Q: What chemical problem does this site pose for a binder?

A: The target is a PIN domain nuclease from a Candidatus Pacearchaeota archaeon, and its largely helical site mixes hydrophobic side chains with charged ones, mostly acidic. A binder must cover the greasy parts while leaving the charges with partners or water. All structures and binding effects here are computed, and only experiments could confirm them.

Q: The target sequence is: MGIGIGTQNRKLCLDTSALIELYTDNEDIVDIVEKRDEICVTPITIFEFGKRKLPLVIIEDINKDHITLTLGYPEIILGLKIFKELVKKGDLINDNDILIGAICIANNVPLLTLNKKHFKKLERFGLKLV

The starting design, a 79-residue minibinder, is: MDADAANAALANQYLRQLLEHSPQLETVQEIEQRVARYLSRLDDPDAAVREAFRIVYGILKLKVRRKQRRERRELERRQ

The two are predicted to dock like this:
């Protein structure tokens, strides 16, 4: 067992589905999250969550309390590579899910989601699901 | 009359106050009392407003639970 720090034990990224359940008192989700040192979200997650009829002050608080992973050029290129492979295989999933997965893969952070069937298609590209 | 717009404006204000006060909250009971008080000031709030309060309630519970875990860990280290 490594003595250093497993990135997985320190950080956990949530997509929109998991974030909703975290904030609506799903004890299983709360228990998983409380085992982690740091909670991450993506810019995609924040945008999707904010499209709900919620005041922006809630979005501001989420960004303050969590690590917001970046969507930069490396993540976009990885996302495009994934997109092209999924098209070849006939396994295409939602663009936002591809970008969320690419961000998590590029940052080596596992993803917590309630929509596992789509994200399972990203495991072969390095996505770790919780 | 546009009661929904008035409720939305008040809810935004109340939710901001709840989130800004969150460092001072110590127990779930305090959270419940404050949320109930703010909701009682609204005139039959719609589902969107009720959902916003439910989300903030969950956020505040999480903040309190994490604070309590941190304090428990500090106490254990001192022993």
């Amino acid at each position: 067992m490594g003595i250093g720090i497993g990135t997985q034990n320190r950080k956990l990224c949530l997509d929109t589905s998991a974030l909703i359940e975290l904030y609506t008192d799903n004890e299983d989700i709360v228990d998983i999250v409380e085992k982690r040192d740091e909670i991450c979200v993506t810019p995609i997650t924040i945008f999707e969550f904010g499209k709900r009829k919620l005041p922006l002050v809630i979005i501001e608080d989420i960004n303050k309390d969590h690590i917001t992973l970046t969507l930069g050029y490396p993540e976009i290129i990885l996302g495009l590579k994934i997109f092209k492979e999924l098209v070849k295989k006939g396994d295409l999933i939602n663009d936002n899910d591809i970008l969320i997965g690419a961000i998590c893969i590029a940052n080596n952070v596992p993803l917590l989601t309630l929509n596992k069937k789509h994200f399972k298609k990203l495991e072969r590209f390095g996505l770790k699901l919780v | 009359m546009d009661a929904d717009a008035a409720n939305a404006a008040l809810a935004n204000q109340y939710l901001r106050q709840l989130l800004e006060h969150s460092p001072q909250l110590e127990t779930v009971q305090e959270i419940e009392q404050r949320v109930a008080r703010y909701l009682s000031r609204l005139d039959d709030p719609d589902a969107a407003v009720r959902e916003a309060f439910r989300i903030v309630y969950g956020i505040l519970k999480l903040k309190v639970r994490r604070k309590q875990r941190r304090e428990r860990r500090e106490l254990e280290r001192r022993q």

The first candidate changes asparagine 12 to alanine, leucine 25 to phenylalanine, glutamate 30 to glutamine and arginine 54 to serine. Binder Asn12 rests against target Pro55, Arg54 grazes target Tyr23 and Thr24, and the others have no steady contact. Which direction does binding move?

A: Nowhere; predicted binding stays about flat. Ala12 still meets Pro55 and Ser54 brushes Tyr23, so the interface seems little changed. Throughout, mutations are the binder's, and the partners they touch are the target's.

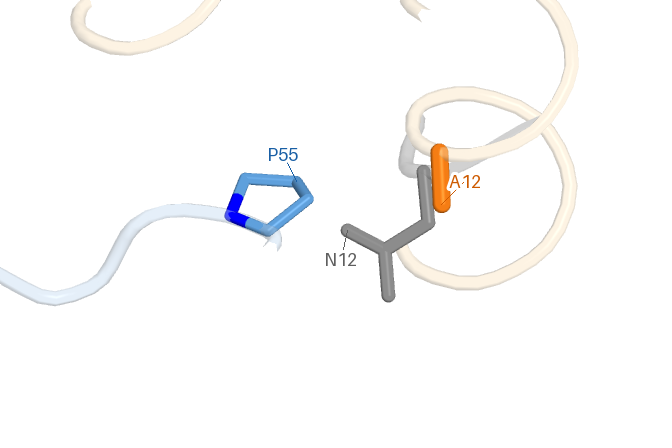
Asparagine 12 to alanine beside target Pro55, with the old side chain gray, the new one orange and target residues blue. The close-ups each come from a single predicted structure, whose polar contacts are dashed; a bond that most other predictions lack is treated as absent in the text.

Q: Would you expect arginine 54 to phenylalanine alone, replacing that light touch on Tyr23 and Thr24, to help engage the target?

A: No, predicted engagement seems unaffected. The ring settles against Thr24, apparently too peripheral a contact to matter.

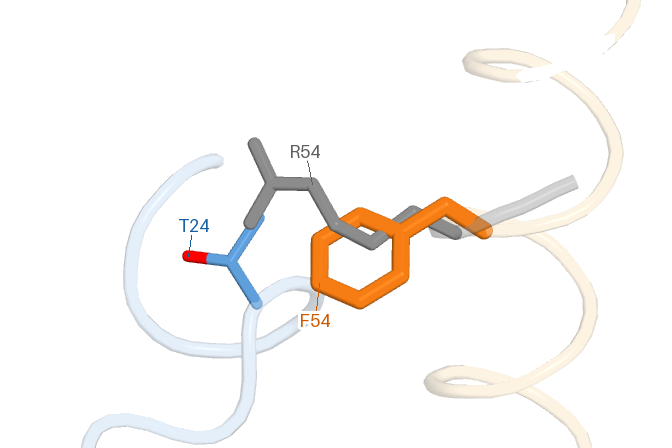
Arginine 54 to phenylalanine beside target Thr24.

Q: Next come arginine 16 to valine, alanine 48 to glutamate and arginine 65 to lysine. Arg16 touches Val57 and forms a salt bridge with Glu60, Ala48 meets Lys53, and Arg65 bridges Glu27, Asp31 and Glu34. Does stronger binding result?

A: No, predicted binding weakens. Glu48 pairs with Lys53, but Val16 keeps only Val57, and Lys65 merely skims Asp25 and Val30. The lost charge pairs probably outweigh the new one.

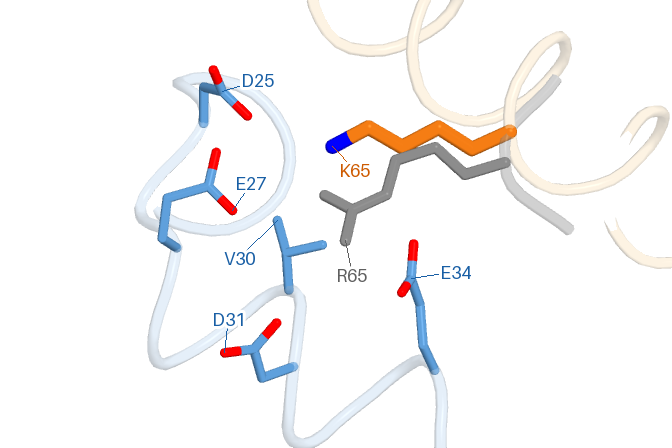
Arginine 65 to lysine near target Asp25, Glu27, Val30, Asp31 and Glu34.

Q: Take isoleucine 55 to asparagine, isoleucine 59 to glutamine, arginine 66 to tyrosine and arginine 69 to proline. Both isoleucines contact Tyr23, and Ile55 also Phe49; Arg66 grazes Asp37, and Arg69 pairs with Glu34. Which way does binding go?

A: Sharply downward in the prediction, with no reliable bound arrangement. Polar amides may suit the aromatic patch poorly, and proline could disrupt the helix, but these effects cannot be separated.

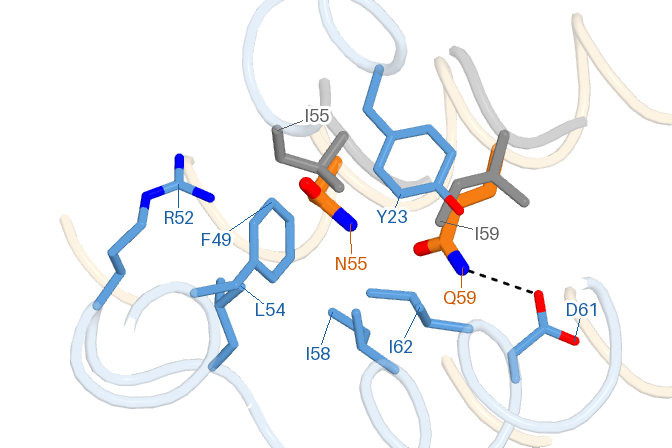
Isoleucine 55 to asparagine and isoleucine 59 to glutamine near target Tyr23, Phe49 and Ile58.

Q: Should alanine 48 to aspartate, isoleucine 55 to aspartate and arginine 65 to lysine help? The originals meet Lys53, the Tyr23 and Phe49 rings, and the acidic cluster around Asp31, respectively.

A: No, they are predicted to hinder engagement. Asp48 pairs with Lys53 and Asp55 with Arg52, while Lys65 lies against Val30. Even with binder Arg73 now reaching Asp37, the new pairs seem not to repay the lost aromatic packing and acidic partners.

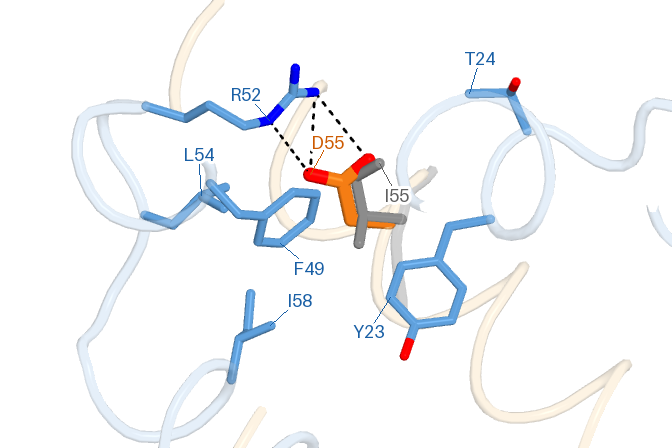
Isoleucine 55 to aspartate near target Tyr23, Phe49 and Arg52.

Q: Arg16 touches Val57 and pairs with Glu60. Does arginine 16 to leucine alone strengthen binding?

A: No, computed binding weakens. Leucine keeps Val57 but offers Glu60 no charge. With just one mutation, this is good evidence that the salt bridge matters.

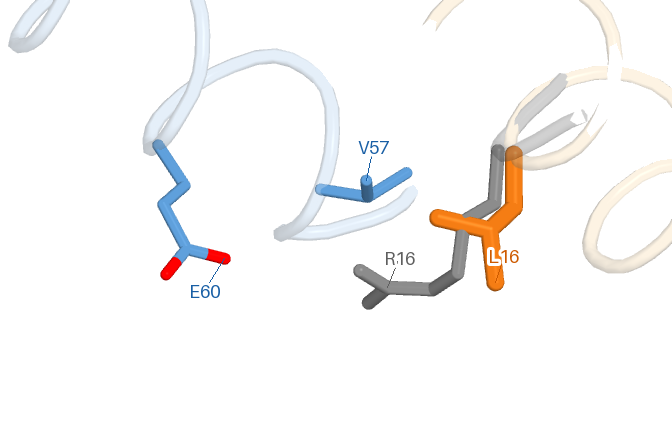
Arginine 16 to leucine beside target Val57 and Glu60.

Q: Where does binding move with alanine 52 to valine, arginine 54 to serine and arginine 66 to valine? All have faint contacts: Ala52 with Leu54, Pro55 and Ile58, Arg54 with Tyr23 and Thr24, and Arg66 with Asp37.

A: Downward, by prediction. Val52 presses against Leu54 and Pro55, Ser54 brushes Tyr23, and Val66 has no steady partner. The contacts don't explain the drop, though branched valine tends to suit helices poorly.

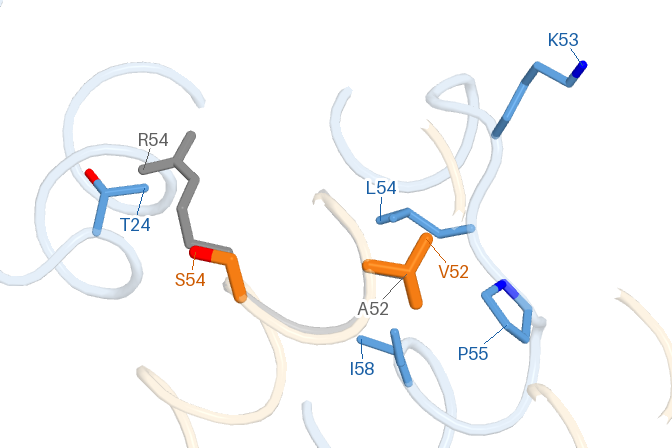
Alanine 52 to valine and arginine 54 to serine near target Thr24, Leu54 and Pro55.

Q: Consider arginine 16 to tryptophan, valine 56 to leucine, lysine 61 to glutamate and arginine 65 to lysine. Val56 contacts Ile58, while Arg16 pairs with Glu60, Lys61 with Asp25, and Arg65 with the acidic cluster. Would you expect help?

A: No, they should hinder engagement severely. Trp16 retains only Val57, Leu56 loosens from Ile58, and Lys65 just grazes Asp25. Glu61 puts a negative charge beside Asp25, so repulsion probably compounds the lost salt bridges.

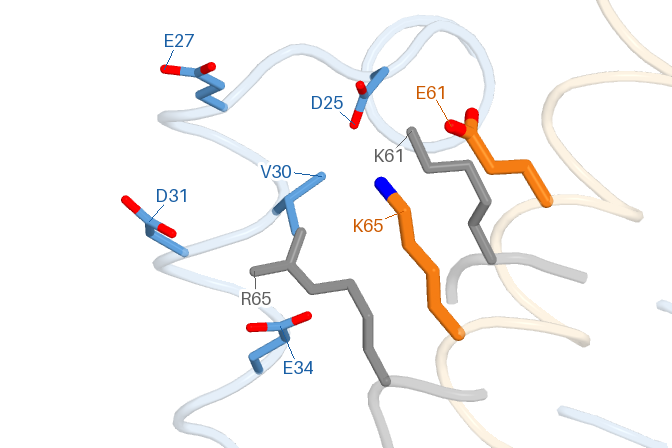
Arginine 65 to lysine and lysine 61 to glutamate near target Asp25, Glu27, Asp31 and Glu34.

Q: Does arginine 65 to lysine by itself, at the bridge to Glu27, Asp31 and Glu34, beat the best design so far?

A: No; predicted binding roughly matches it. Lys65 leans on Val30 and Glu34 without those bridges. Binder Arg66 gains hydrogen bonds to the backbone of Val33 and Arg36, and Arg73 pairs with Asp37, perhaps compensating. This mutation alone therefore cannot explain the earlier losses.

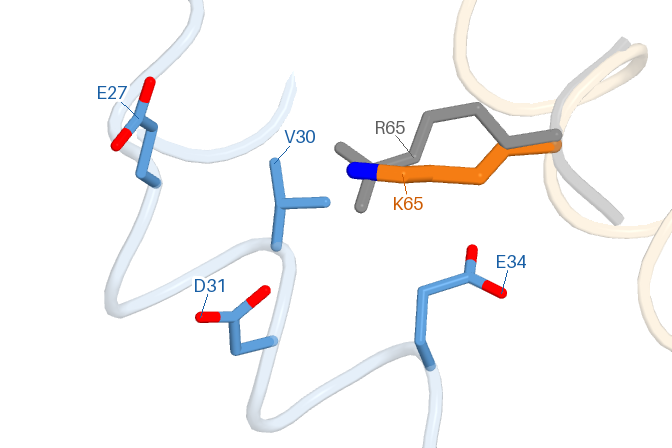
Arginine 65 to lysine beside target Glu27, Val30, Asp31 and Glu34.

Q: Now take leucine 15 to glutamine, arginine 16 to asparagine, isoleucine 59 to valine and arginine 66 to glutamine. The originals touch Pro55, Val57 and Glu60, Tyr23, and faintly Asp37, respectively. Which direction does binding take?

A: Downward in the model. Gln15 and Asn16 meet Pro55, Val59 touches Tyr23 and Ile58, and Gln66 lacks a partner. The Glu60 bridge is again missing, a plausible cause, and binder Leu19 slips from Asp61 toward Pro55.

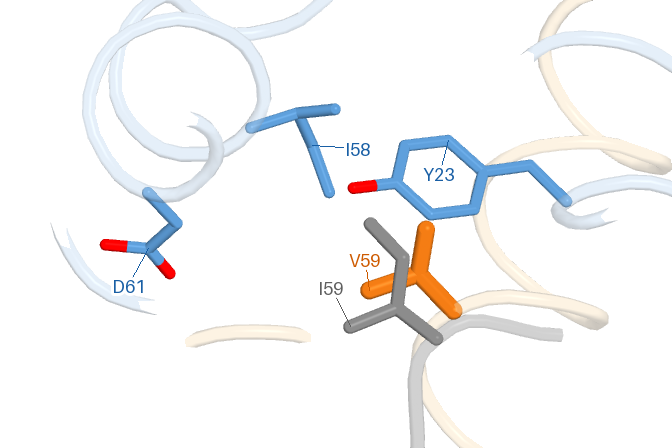
Isoleucine 59 to valine near target Tyr23, Ile58 and Asp61.

Q: Would arginine 54 to serine, isoleucine 55 to tryptophan, valine 56 to tryptophan and arginine 65 to valine help? Arg54 skims Tyr23 and Thr24, Ile55 meets Tyr23 and Phe49, Val56 meets Ile58, and Arg65 bridges the acidic cluster.

A: No, they should badly hinder engagement, and no dependable complex emerges. Adjacent tryptophans may overfill the hydrophobic patch, while Val65 removes a positive charge.

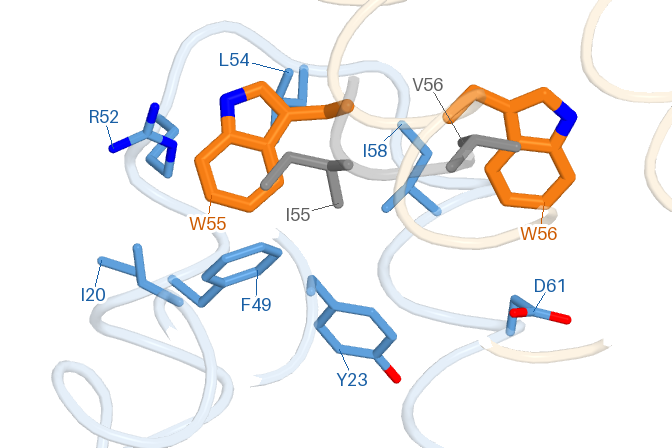
Isoleucine 55 to tryptophan and valine 56 to tryptophan near target Tyr23, Phe49 and Ile58.

Q: Asn12, in the binder's first helix, rests against Pro55. Does asparagine 12 to glutamate bring stronger binding?

A: Yes, stronger binding is predicted, and this becomes the best design so far. Glu12 still just touches Pro55, so the contacts leave the gain unexplained. Glutamate does favor helices more than asparagine, which might contribute.

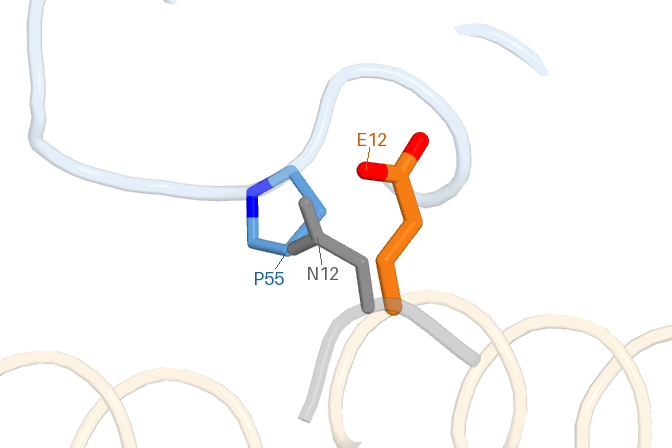
Asparagine 12 to glutamate beside target Pro55.

Q: With Glu12 carried forward, consider leucine 19 to alanine, alanine 52 to leucine and lysine 63 to isoleucine. Leu19 covers Val57, Ile58 and Asp61, Ala52 skims Leu54, Pro55 and Ile58, and Lys63 bridges Asp61 and Asp65. Where does binding go?

A: Steeply downward, as modelled, and the binder shifts. Ala19 loses Asp61, Leu52 meets Lys53 and Leu54, and Ile63 sits uncharged against both aspartates. Binder Arg16 also leaves Val57 and Glu60. Altered packing and lost charge pairs probably share the blame.

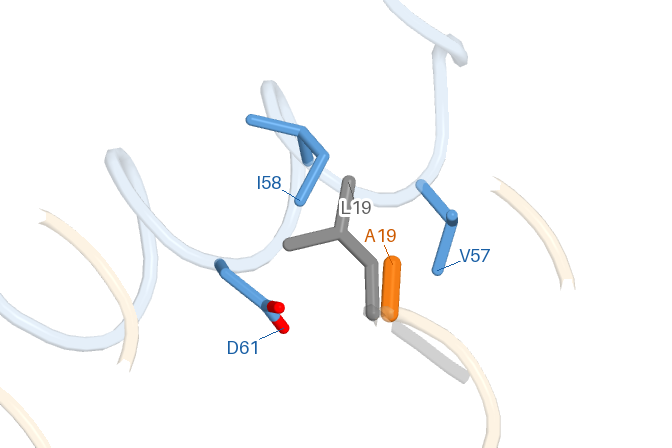
Leucine 19 to alanine near target Val57, Ile58 and Asp61, with the earlier binder superimposed on this candidate.

Q: Would you expect leucine 15 to isoleucine, leucine 19 to asparagine and arginine 69 to methionine to help? Leu15 touches Pro55, Leu19 covers Val57, Ile58 and Asp61, and Arg69 pairs with Glu34.

A: No, they should hinder engagement greatly. Ile15 moves to Val57 and Ile58, which Asn19 abandons while hydrogen-bonding to Asp61. Met69 only grazes Glu34, and binder Lys63 loses its bridge to Asp61. One hydrogen bond seems poor payment for the lost packing and pairing.

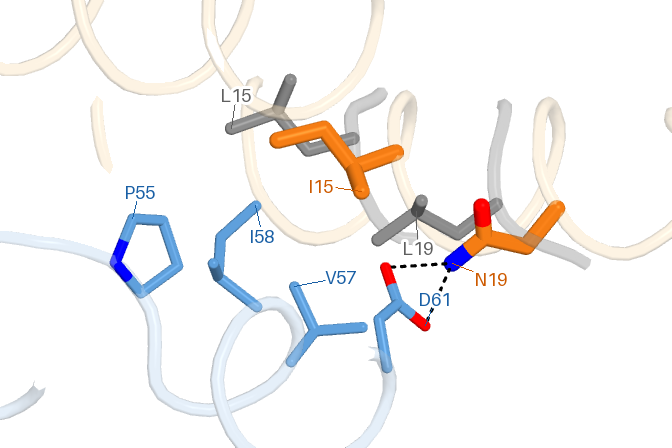
Leucine 19 to asparagine and leucine 15 to isoleucine near target Pro55, Val57, Ile58 and Asp61.

Q: Take serine 22 to alanine, leucine 42 to phenylalanine, glycine 58 to asparagine and arginine 66 to isoleucine. The first two have no steady partner, Gly58 grazes Tyr23, and Arg66 here hydrogen-bonds to the backbone of Arg36 and Asp37. Does binding strengthen?

A: Yes, predicted binding strengthens, and all four are carried forward. Asn58 lies against Tyr23 and hydrogen-bonds to its backbone, and Ile66 meets Glu34, though binder Arg69 loses its salt bridge there. Glu12 gains hydrogen bonds to the backbone of Leu56 and Val57. Ala22 and Phe42 remain without partners. Backbone bonding and a steadier helix without glycine may help, but no mutation is isolated.

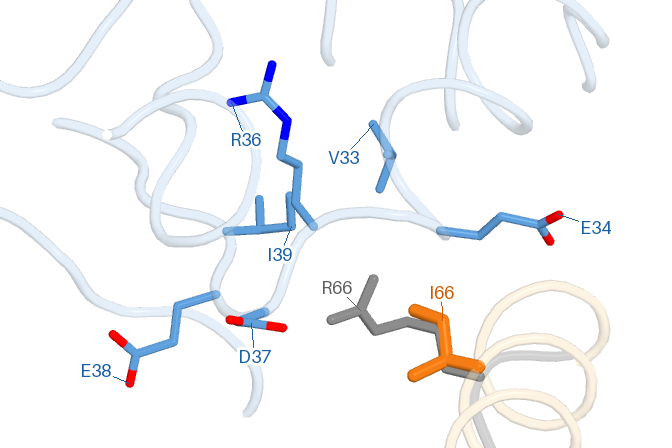
Arginine 66 to isoleucine near target Glu34, Arg36 and Asp37.

Q: Which direction does binding move with glutamine 24 to valine, alanine 48 to glutamate and glutamate 51 to tyrosine? Gln24 has no steady contact, Ala48 meets Lys53, and Glu51 pairs with Arg52.

A: Nowhere much, by prediction. Glu48 pairs with Lys53, while Tyr51 hydrogen-bonds to Arg52 and touches Leu54, which binder Ile55 releases. The exchanges appear to cancel.

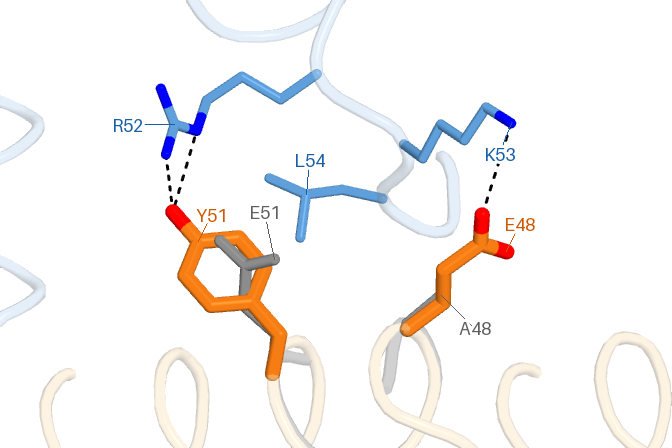
Glutamate 51 to tyrosine and alanine 48 to glutamate near target Arg52, Lys53 and Leu54.

Q: Should alanine 11 to methionine, glutamate 51 to tyrosine and arginine 73 to glutamine help? Ala11 has no steady partner, Glu51 pairs with Arg52, and Arg73 with Asp37.

A: No, modelled engagement seems unaffected. Met11 reaches Pro55, and Tyr51 again meets Arg52 and Leu54. Gln73 loses Asp37 and binder Glu12 loses its backbone hydrogen bonds, possibly offsetting the added packing.

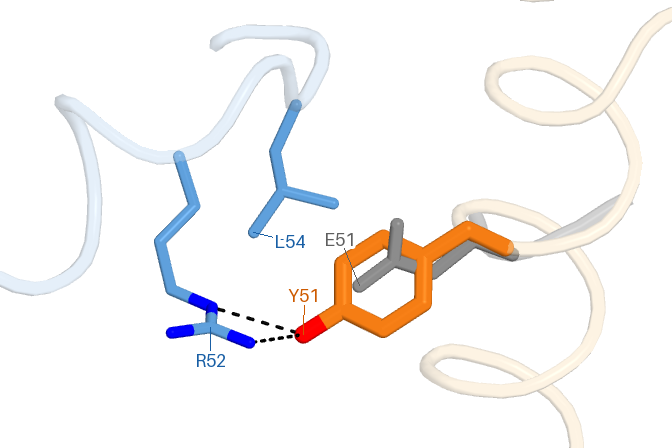
Glutamate 51 to tyrosine beside target Arg52 and Leu54.

Q: Consider leucine 15 to valine, alanine 52 to valine, lysine 63 to histidine and arginine 65 to lysine. Leu15 and Ala52 touch Pro55, Lys63 bridges Asp61 and Asp65, and Arg65 holds the acidic cluster and Val30. Is binding stronger?

A: No, predicted binding weakens greatly. Val15 moves to Val57 and Ile58, Val52 adds Leu54, and binder Glu12 loses its backbone bonds. Lys65 pairs with Asp25 instead, and His63 only hydrogen-bonds to Asp65. Mostly neutral histidine is probably a poor substitute for lysine between acids.

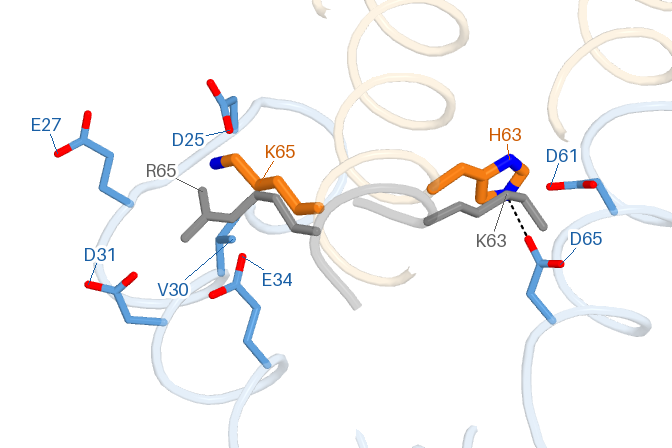
Arginine 65 to lysine and lysine 63 to histidine near target Asp25, Glu34, Asp61 and Asp65.

Q: Where does binding move with leucine 19 to phenylalanine, isoleucine 55 to methionine and arginine 69 to serine? Here Leu19 touches Val57 and Asp61; Ile55 meets Tyr23, Leu54 and Ile58; and Arg69 contacts Lys35 and Glu34, hydrogen-bonding to the latter's backbone.

A: Upward in the prediction, so these are kept. Phe19 adds Ile58, Met55 adds Phe49, and Ser69 preserves the backbone bond. A flat ring and a flexible chain plausibly fill the hydrophobic patch better, though the credit cannot be divided.

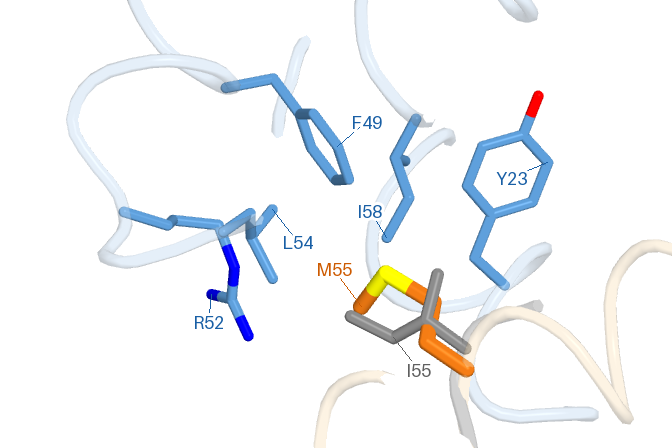
Isoleucine 55 to methionine near target Tyr23, Phe49, Leu54 and Ile58.

Q: Which design is best overall?

A: That last candidate, predicted to bind far better than the start, with a confidently modelled interface. It carries Glu12, Phe19, Ala22, Phe42, Met55, Asn58, Ile66 and Ser69.

Its sequence is: MDADAANAALAEQYLRQLFEHAPQLETVQEIEQRVARYLSRFDDPDAAVREAFRMVYNILKLKVRIKQSRERRELERRQ

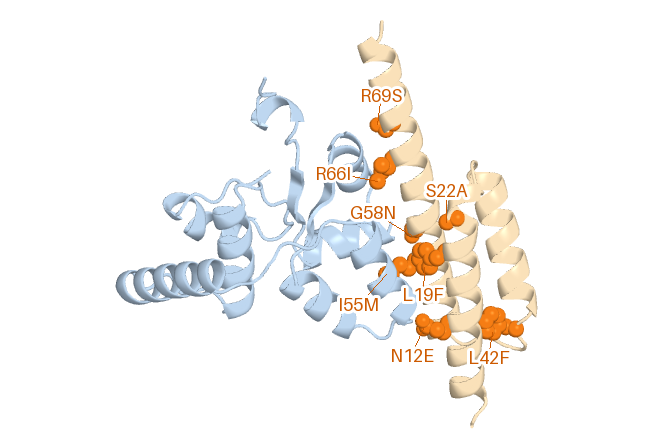
The final complex, with the target pale blue, the binder pale orange and side chains that differ from the start as orange spheres.

Q: What does this target want from a binder?

A: The predictions favor a hydrophobic center flanked by positive charges, presented by the binder's first and third helices. Binder Leu15, Phe19, Met55, Val56, Ile59 and Leu62 cover the target patch around Tyr23, Phe49, Pro55, Val57 and Ile58. Binder Arg16 pairs with target Glu60, the best-supported charge pair, while Lys61 meets Asp25, Lys63 meets Asp61 and Asp65, and Arg65 meets Glu27, Asp31 and Glu34, although lysine is tolerated at 65. Glutamate is favored at binder position 12 and, like Asn58, ends up bonded to the target backbone. Binder positions 51 and 54 appear forgiving.

The predictions disfavor removing the charge at binder position 16. Judging from combined mutations, they also disfavor small or polar residues at 19, polar ones at 55, tryptophans at both 55 and 56, enlarging Ala52, an acid at 61 and a neutral residue at 63.